# Fitting a minibinder to the UPF0235 protein SAMN07250955_101121

A surface rich in alanine offers a binder little to grip. This site on SAMN07250955_101121, a UPF0235 protein from Alphaproteobacteria, mixes alanines with a few larger hydrophobic residues, hydroxyl groups and charges. A partner must cover the nonpolar parts while compensating any polar group it takes out of water.

Target sequence: MTTGPIEVRAGHVLLHLKVTPKARKAEIGGLISDAQGRPRLVVKVTAPPDQGKANAAVLAALAARLGLAISRLELVRGTTAREKTVEIEAEPQLIATALGLDVE

Starting minibinder, 90 residues: MSEEERRMFRKARRLTKILLGLIGYRASQPGASPASILAVIENFFNMIEPEDRPYVAEVPKENAGDPLVRDLYEIFERLLREAAERAARQ

Backbone model:
């Protein structure tokens, strides 16, 4: 089941992102459609893209926003791309509520 | 090594990669210092599950691919161990 950038799987959630590295200010919010028309959550981080810095910043920012241990999050797609997917060990409703997204 | 231990070390290596990214970013910012790097490490240990902390602290140095990175990793490993011990007292 898919609700915007949230894709529900058995036992976890996939969260589809569009990441902007080297942003002036860190920010989570907003939706954008990718080239295939799929919605992605916009995540801006101040960290540069190189050597895993932006990836680490994205995971830390999401973990803080969701109130989850960072160990519950894993970058599973897009290690070197702006379009990333994060696997999250949490209930879909918790994620949707924290991100201001509707589940349905 | 047991299957559970293998899983915990795989998780620890993943978590260590995240931590190295956070350290690398802080180190590239103005005002970087050993104290500011230690603060990043300590905060990270507070962001992971208590049962994961010992495994992250023990990630082997021999997996560093560059001799210069290996030398920096030895200093990093000491800081990791200190931060993990401090977090365990809370």
């Amino acid at each position: 089941m898919t609700t915007g950038p949230i894709e529900v799987r058995a036992g976890h959630v996939l969260l589809h992102l569009k990441v902007t590295p080297k942003a002036r200010k860190a920010e989570i919010g907003g939706l954008i459609s990718d080239a295939q028309g799929r919605p992605r959550l916009v995540v801006k981080v101040t960290a540069p893209p190189d050597q895993g810095k932006a990836n680490a910043a994205v995971l830390a920012a999401l973990a803080a926003r969701l109130g989850l241990a960072i160990s519950r999050l894993e970058l599973v797609r897009g290690t070197t791309a702006r379009e990333k997917t994060v696997e999250i060990e949490a209930e879909p409703q918790l994620i949707a509520t924290a991100l201001g997204l509707d589940v349905e | 090594m047991s299957e559970e231990e293998r899983r915990m070390f795989r998780k620890a290596r993943r978590l260590t990669k995240i931590l190295l990214g956070l350290i690398g970013y802080r180190a590239s910012q103005p005002g970087a210092s050993p104290a500011s790097i230690l603060a990043v490490i300590e905060n990270f240990f507070n962001m992971i599950e208590p049962e994961d902390r010992p495994y992250v602290a023990e990630v082997p140095k021999e997996n560093a691919g560059d001799p210069l990175v290996r030398d920096l990793y030895e200093i990093f490993e000491r800081l990791l161990r200190e931060a993990a011990e401090r977090a365990a007292r809370q």

Every structure and effect here comes from computational prediction of the interface, not from measurement.

Initially, the binder's first helix lays Leu15, Ile18 and Leu22 on the target, flanked by Arg14 and Tyr25. Phe44 and Met47 of its second helix meet target Ile70, and Glu49 follows in a loop. This design is the current lead until something outperforms it.

## Round 1: Glu49Gln

Glu49Gln is predicted neither to help nor to hurt binding. The loop glutamate rests on target Ala69 and forms a salt bridge with Arg72. Glutamine exchanges these for hydrogen bonds to target Ser71, whose backbone loses its bond from binder Arg14. The trade seems even, and the lead stands.

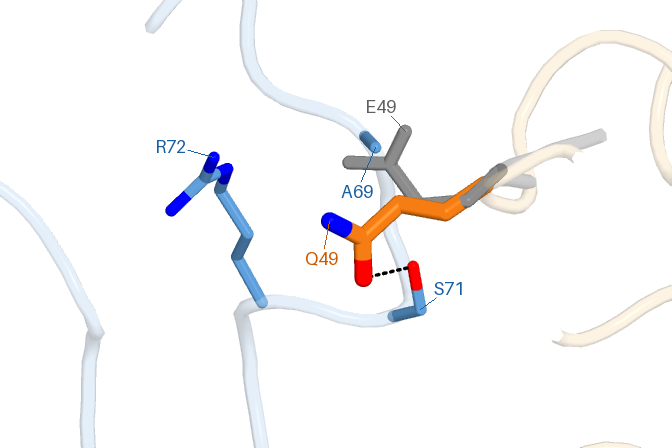
Glu49Gln, with the old side chain gray, the new one orange, and target Ala69, Ser71 and Arg72 blue. Throughout, dashed lines are the polar contacts of just the one model drawn; the description keeps to bonds found in a majority of the models.

## Round 2: Tyr25Gln and Asp52Tyr

Built into the current lead, Tyr25Gln and Asp52Tyr loosen modelled binding. Gln25 keeps tyrosine's hydrogen bond to target Thr46 and its contacts with Ala47 and Lys53, but stops packing against Thr46 and Pro48. Tyr52, in the binder's third helix, settles against target Ser71, while binder Met47 loses its packing with Ile70. Neither change can be blamed separately, and both are dropped.

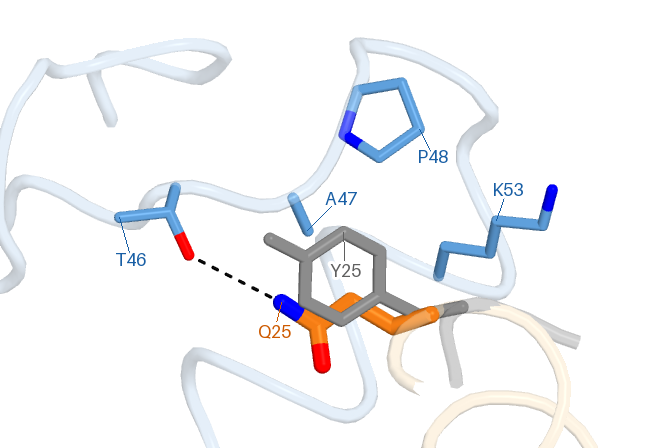
Tyr25Gln beside target Thr46, Ala47, Pro48 and Lys53.

## Round 3: Arg14Lys and Met47Glu

With Arg14Lys and Met47Glu in place, the binder is predicted to fall far short of the current lead. Arg14 normally hydrogen-bonds to the target backbone at Ser71 and Leu73 and pairs with Glu74, while Met47 covers target Ala60 and Ile70. The variant cannot be placed reliably, so its contacts offer no explanation.

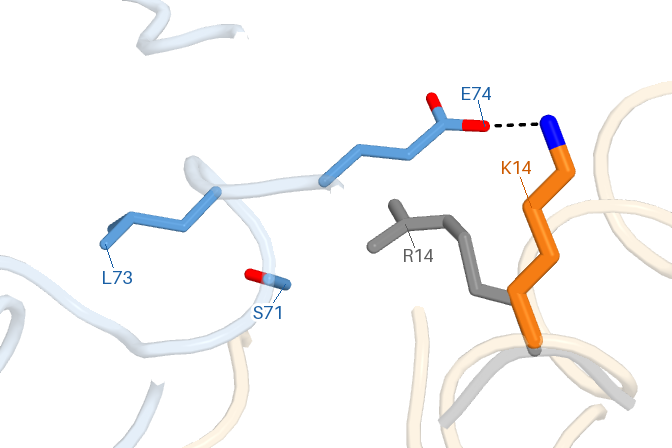
Arg14Lys with target Ser71, Leu73 and Glu74.

## Round 4: Met47Trp

Met47Trp makes the binder far inferior in predicted binding, with no trustworthy arrangement of the complex. Methionine lies close enough to target Ile70 for their backbones to hydrogen-bond. I suspect a rigid indole is too bulky where that flexible chain fits.

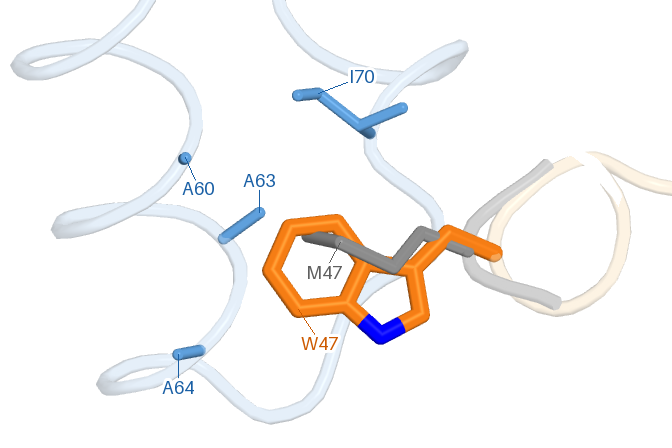
Met47Trp with target Ala60, Ala63, Ala64 and Ile70.

## Round 5: Tyr25Arg and Glu49Asp

For Tyr25Arg with Glu49Asp, computed affinity declines steeply. Arginine could bring positive charge near target Lys53, and the shorter aspartate might reach target Arg72 poorly. Without a dependable structure, both ideas remain conjecture.

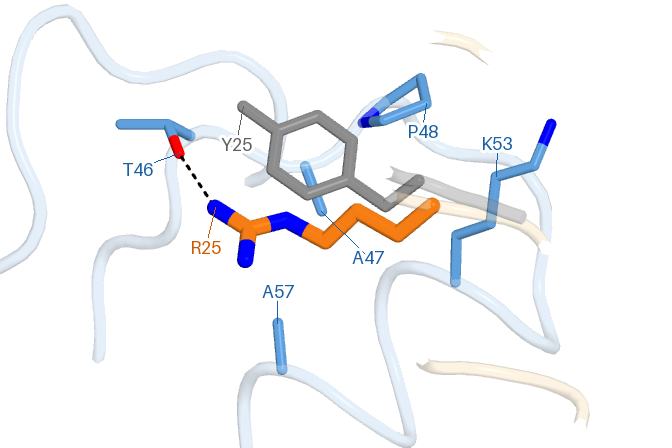
Tyr25Arg with target Thr46, Ala47, Pro48 and Lys53.

## Round 6: Glu49Lys

Glu49Lys is modelled as an affinity-reducing change. The salt bridge to target Arg72 disappears, and lysine only grazes Ala69. New contacts from binder Leu15 and Asp52 do not compensate. Since glutamine gives up the same bridge harmlessly, the cost probably lies in putting a positive charge near Arg72, or in lacking glutamine's hydrogen bonds.

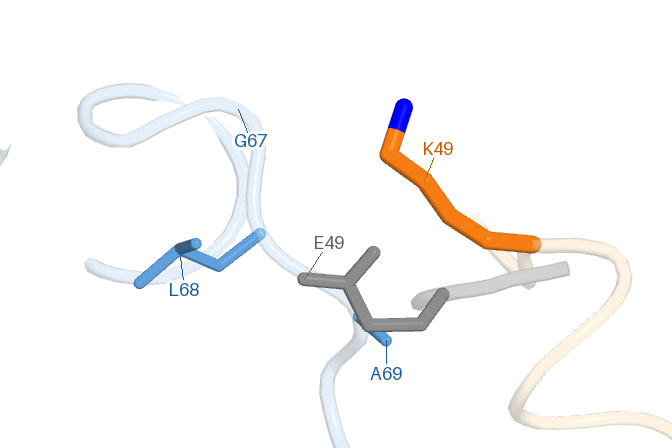
Glu49Lys near target Gly67, Leu68 and Ala69, with the old binder superimposed on the new pose.

## Round 7: Tyr25His

Tyr25His helps predicted binding. Histidine retains the hydrogen bond to target Thr46 and the packing with Ala47 and Lys53, while giving up packing against Thr46 and Pro48. A compact polar ring may fit better, although glutamine makes the same contacts, so these alone do not explain the gain. His25 is carried forward.

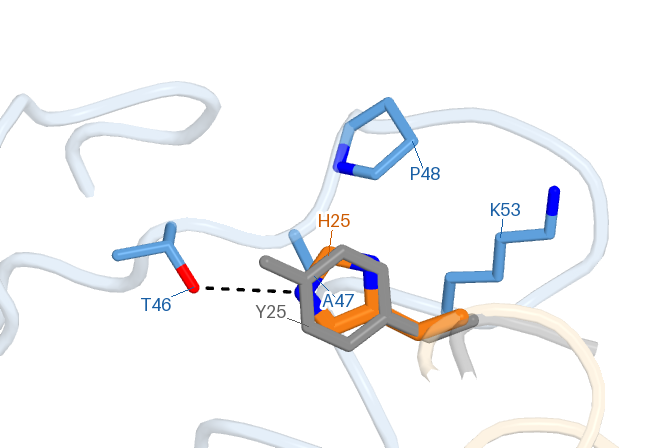
Tyr25His beside target Thr46, Ala47, Pro48 and Lys53.

## Round 8: Met47Glu

Introduced alone into the new lead, Met47Glu loosens predicted binding. The backbone hydrogen bond with target Ile70 survives, but the packing against Ala60 and Ile70 goes. A carboxylate is presumably poor cover for this nonpolar patch.

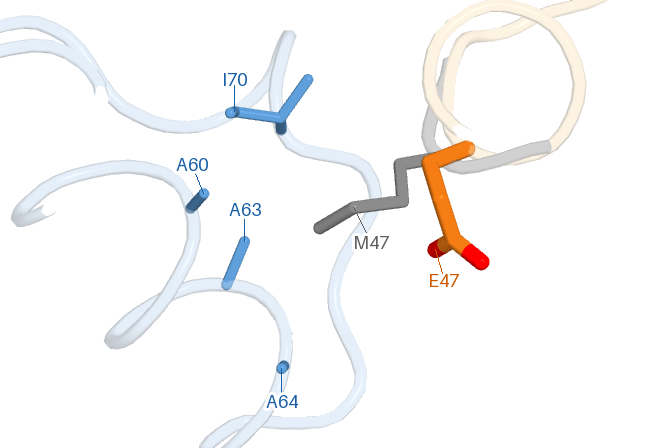
Met47Glu with target Ala60, Ala63, Ala64 and Ile70.

## Round 9: Ile18Glu

Carrying Ile18Glu, the binder is expected to underperform the current lead by a wide margin. Isoleucine reaches from the first helix to target Ala56 and Leu59. The variant has no reliable placement, plausibly because burying a charge against those side chains costs too much.

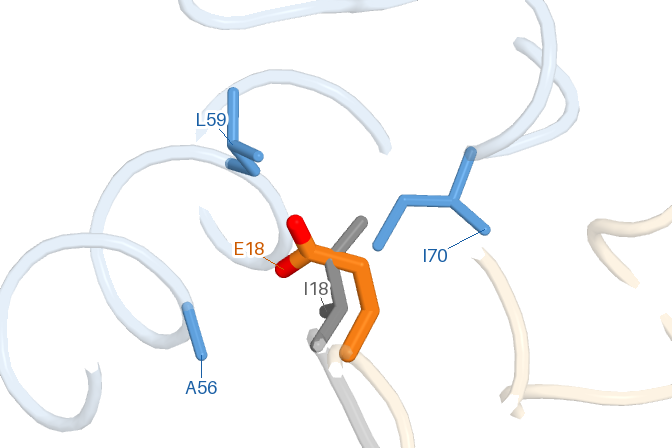
Ile18Glu with target Ala56, Leu59 and Ile70.

## Round 10: Lys11Arg and Pro60Leu

Together, Lys11Arg and Pro60Leu make the binder superior in modelled binding. Arg11, like lysine, merely brushes target Ser71, and binder position 60 makes no consistent contact either way. Elsewhere, binder Met47 gains target Ala64, and binder Asp52 hydrogen-bonds to Ser71. Removing proline may steady the third helix, but the two effects cannot be separated. Both changes join the lead.

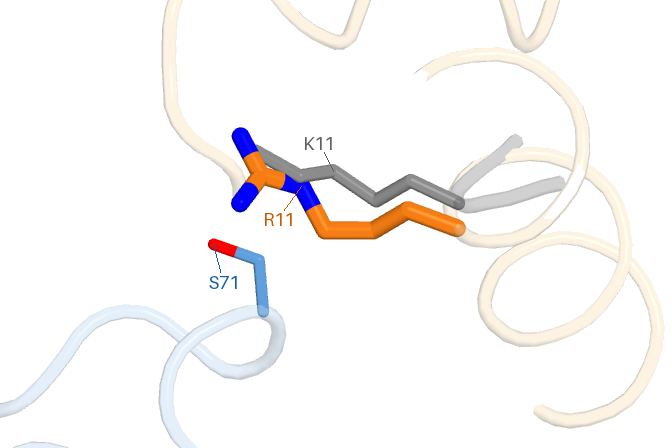
Lys11Arg near target Ser71.

## Round 11: Arg14Met and Met47Asn

With Arg14Met and Met47Asn, predicted affinity drops sharply, and no convincing complex emerges. Methionine cannot reproduce Arg14's hydrogen bonds to the target backbone, and asparagine seems ill suited to target Ala63, Ala64 and Ile70. Either or both could be responsible.

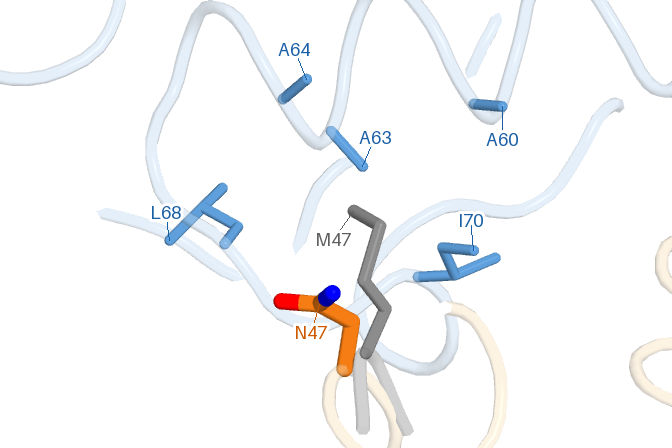
Met47Asn with target Ala60, Ala63, Ala64, Leu68 and Ile70.

## Round 12: Arg14Tyr

Arg14Tyr is computed to reduce affinity. Tyrosine still lies against target Glu74 and bonds to the Leu73 backbone, but target Ser71 loses its hydrogen bonds from both this position and binder Asp52. One hydroxyl apparently replaces only part of what a guanidinium group supplies.

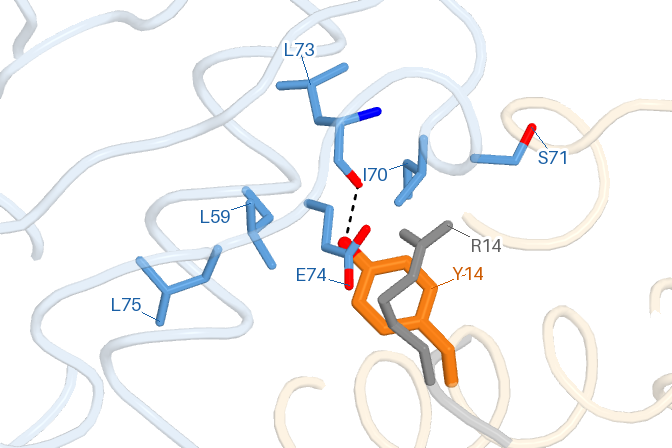
Arg14Tyr with target residues including Ser71, Leu73 and Glu74.

## Round 13: Arg14Ile

Arg14Ile badly hurts predicted binding. Isoleucine keeps no stable hold on the target, abandoning Ser71, Leu73 and Glu74. Set beside tyrosine's milder loss, this suggests that the position needs both reach and hydrogen-bond donors. Arginine stays.

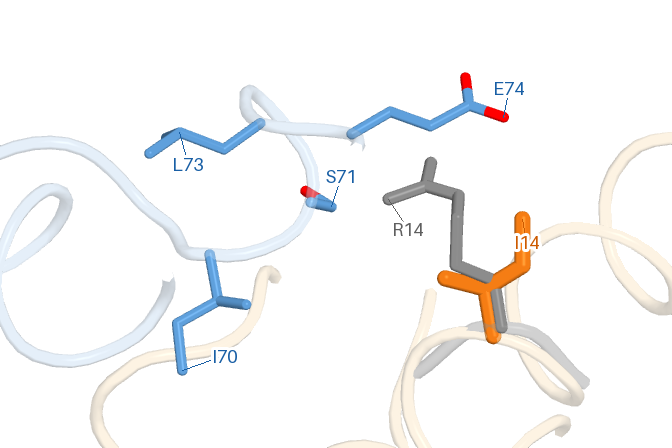
Arg14Ile with target Ile70, Ser71, Leu73 and Glu74.

## Round 14: Glu49Phe

Placed in the current lead, Glu49Phe greatly tightens modelled binding. Glutamate offers packing with target Ala69 and a salt bridge to Arg72; phenylalanine spreads across Ala69, Ser71 and Arg72, and its backbone hydrogen-bonds to Ser71. The broader packing seems to outweigh losing both the bridge and binder Arg14's bond to the Ser71 backbone. Phe49 is carried forward.

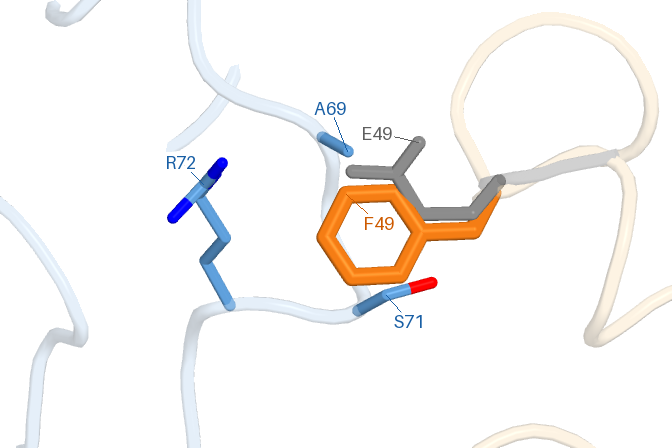
Glu49Phe beside target Ala69, Ser71 and Arg72.

## Round 15: Gln29Pro

With Gln29Pro, the binder is predicted to trail the current lead. This residue, in the loop after the first helix, loses only a glancing contact with target Thr46, which hardly explains the result. Proline may constrain the loop unfavorably.

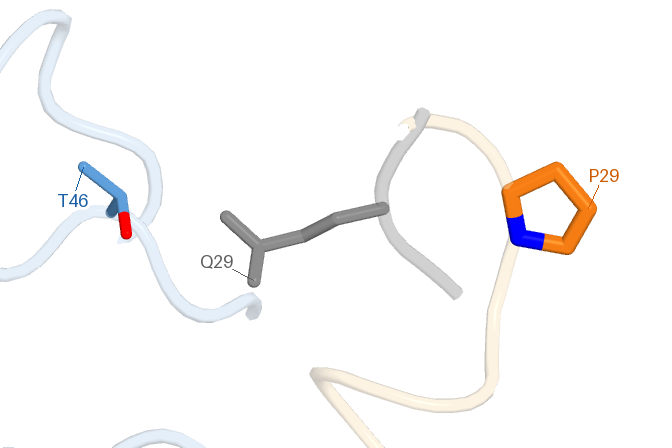
Gln29Pro near target Thr46.

## Round 16: Ile18Thr

Ile18Thr leaves predicted binding on par with the current lead. Threonine holds target Ala56 but lets go of Leu59 and Ile70. Given the glutamate result, a neutral, beta-branched side chain may matter more here than the full set of contacts. The lead retains Ile18.

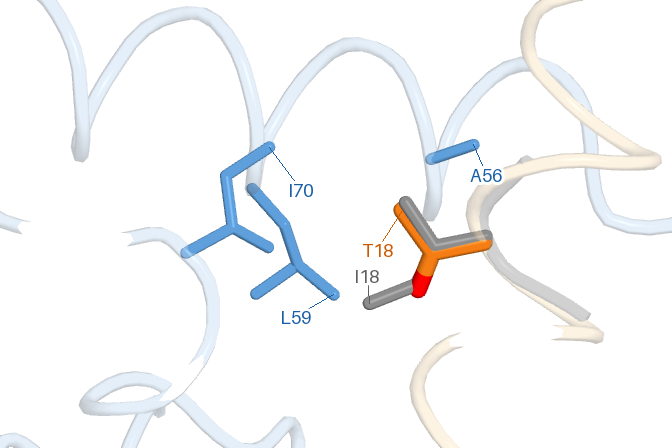
Ile18Thr with target Ala56, Leu59 and Ile70.

## Round 17: Phe49Trp

For Phe49Trp, computed affinity holds steady. The indole covers the same target residues, Ala69, Ser71 and Arg72, and the backbone bond to Ser71 persists. The larger ring apparently adds nothing, so phenylalanine remains.

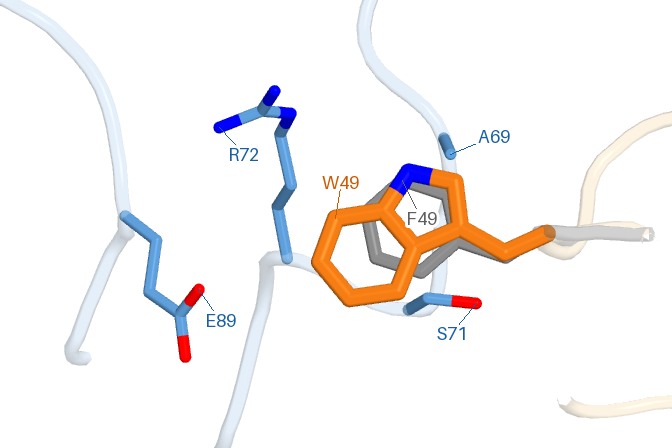
Phe49Trp with target Ala69, Ser71, Arg72 and Glu89.

## Round 18: Phe49Ala

Phe49Ala is predicted to be an affinity-lowering change. The backbone still bonds to target Ser71, but the ring's packing is gone. Neighbors shift too: binder Phe44 leaves target Ile70 as binder Ile48 meets it, and Met47 swaps target Ala63 for Ala60. This points to the ring as the source of phenylalanine's advantage.

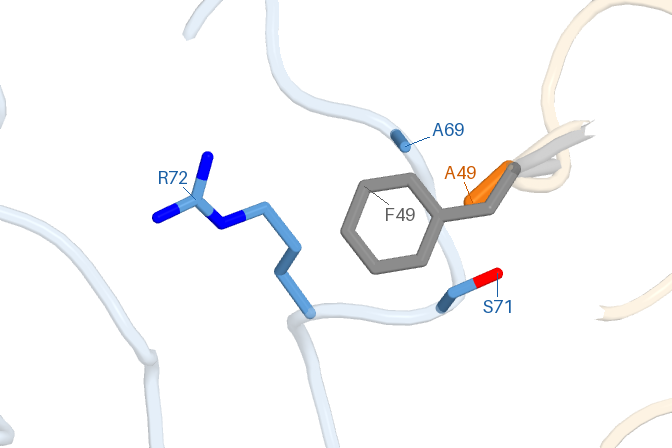
Phe49Ala beside target Ala69, Ser71 and Arg72.

## Round 19: Phe49Ser

Phe49Ser severely hurts modelled binding. Like alanine, serine keeps only the backbone bond to target Ser71, and binder Arg14's restored bond to that residue rescues neither variant. The contacts do not clearly explain why serine fares worse; partly burying its hydroxyl may add a cost.

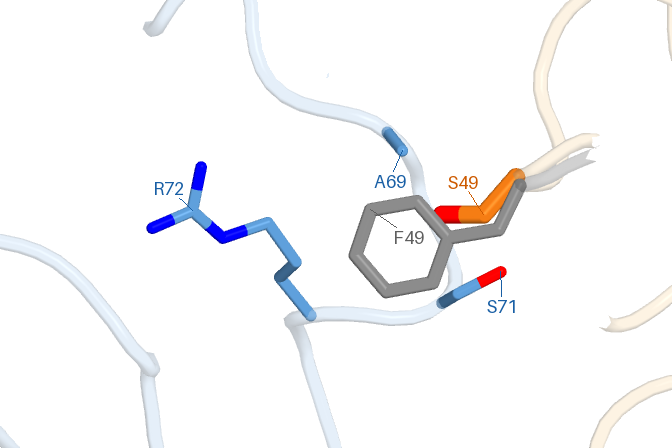
Phe49Ser beside target Ala69, Ser71 and Arg72.

## The design with Lys11Arg, Tyr25His, Glu49Phe and Pro60Leu

The best design overall comes from round 14. It is predicted to bind far better than the start, with a confidently modelled interface.

Final sequence: MSEEERRMFRRARRLTKILLGLIGHRASQPGASPASILAVIENFFNMIFPEDRPYVAEVLKENAGDPLVRDLYEIFERLLREAAERAARQ

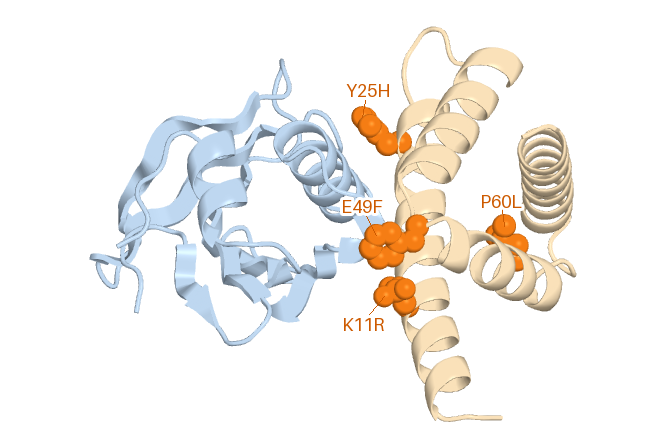
The final complex, with the target pale blue, the binder pale orange and the changed side chains as orange spheres.

## What this target wants from a binder

The predictions favor an aromatic ring at binder position 49, covering target Ala69, Ser71 and Arg72. At position 14 they favor arginine, which reaches the target's Leu73 backbone and Glu74. Histidine is the best residue tried at 25, beside target Thr46.

Between these anchors, they favor uncharged packing: flexible methionine at 47 against target Ile70, and isoleucine or threonine at 18 against target Ala56. Binder Leu15, Leu22 and Phe44 also pack here but are untested, and Arg11 and Leu60 are supported only as a pair.

The same predictions argue against glutamate at binder positions 18 or 47, tryptophan at 47, lysine or small residues at 49, proline at 29, and anything at 14 that sacrifices arginine's hydrogen bonding.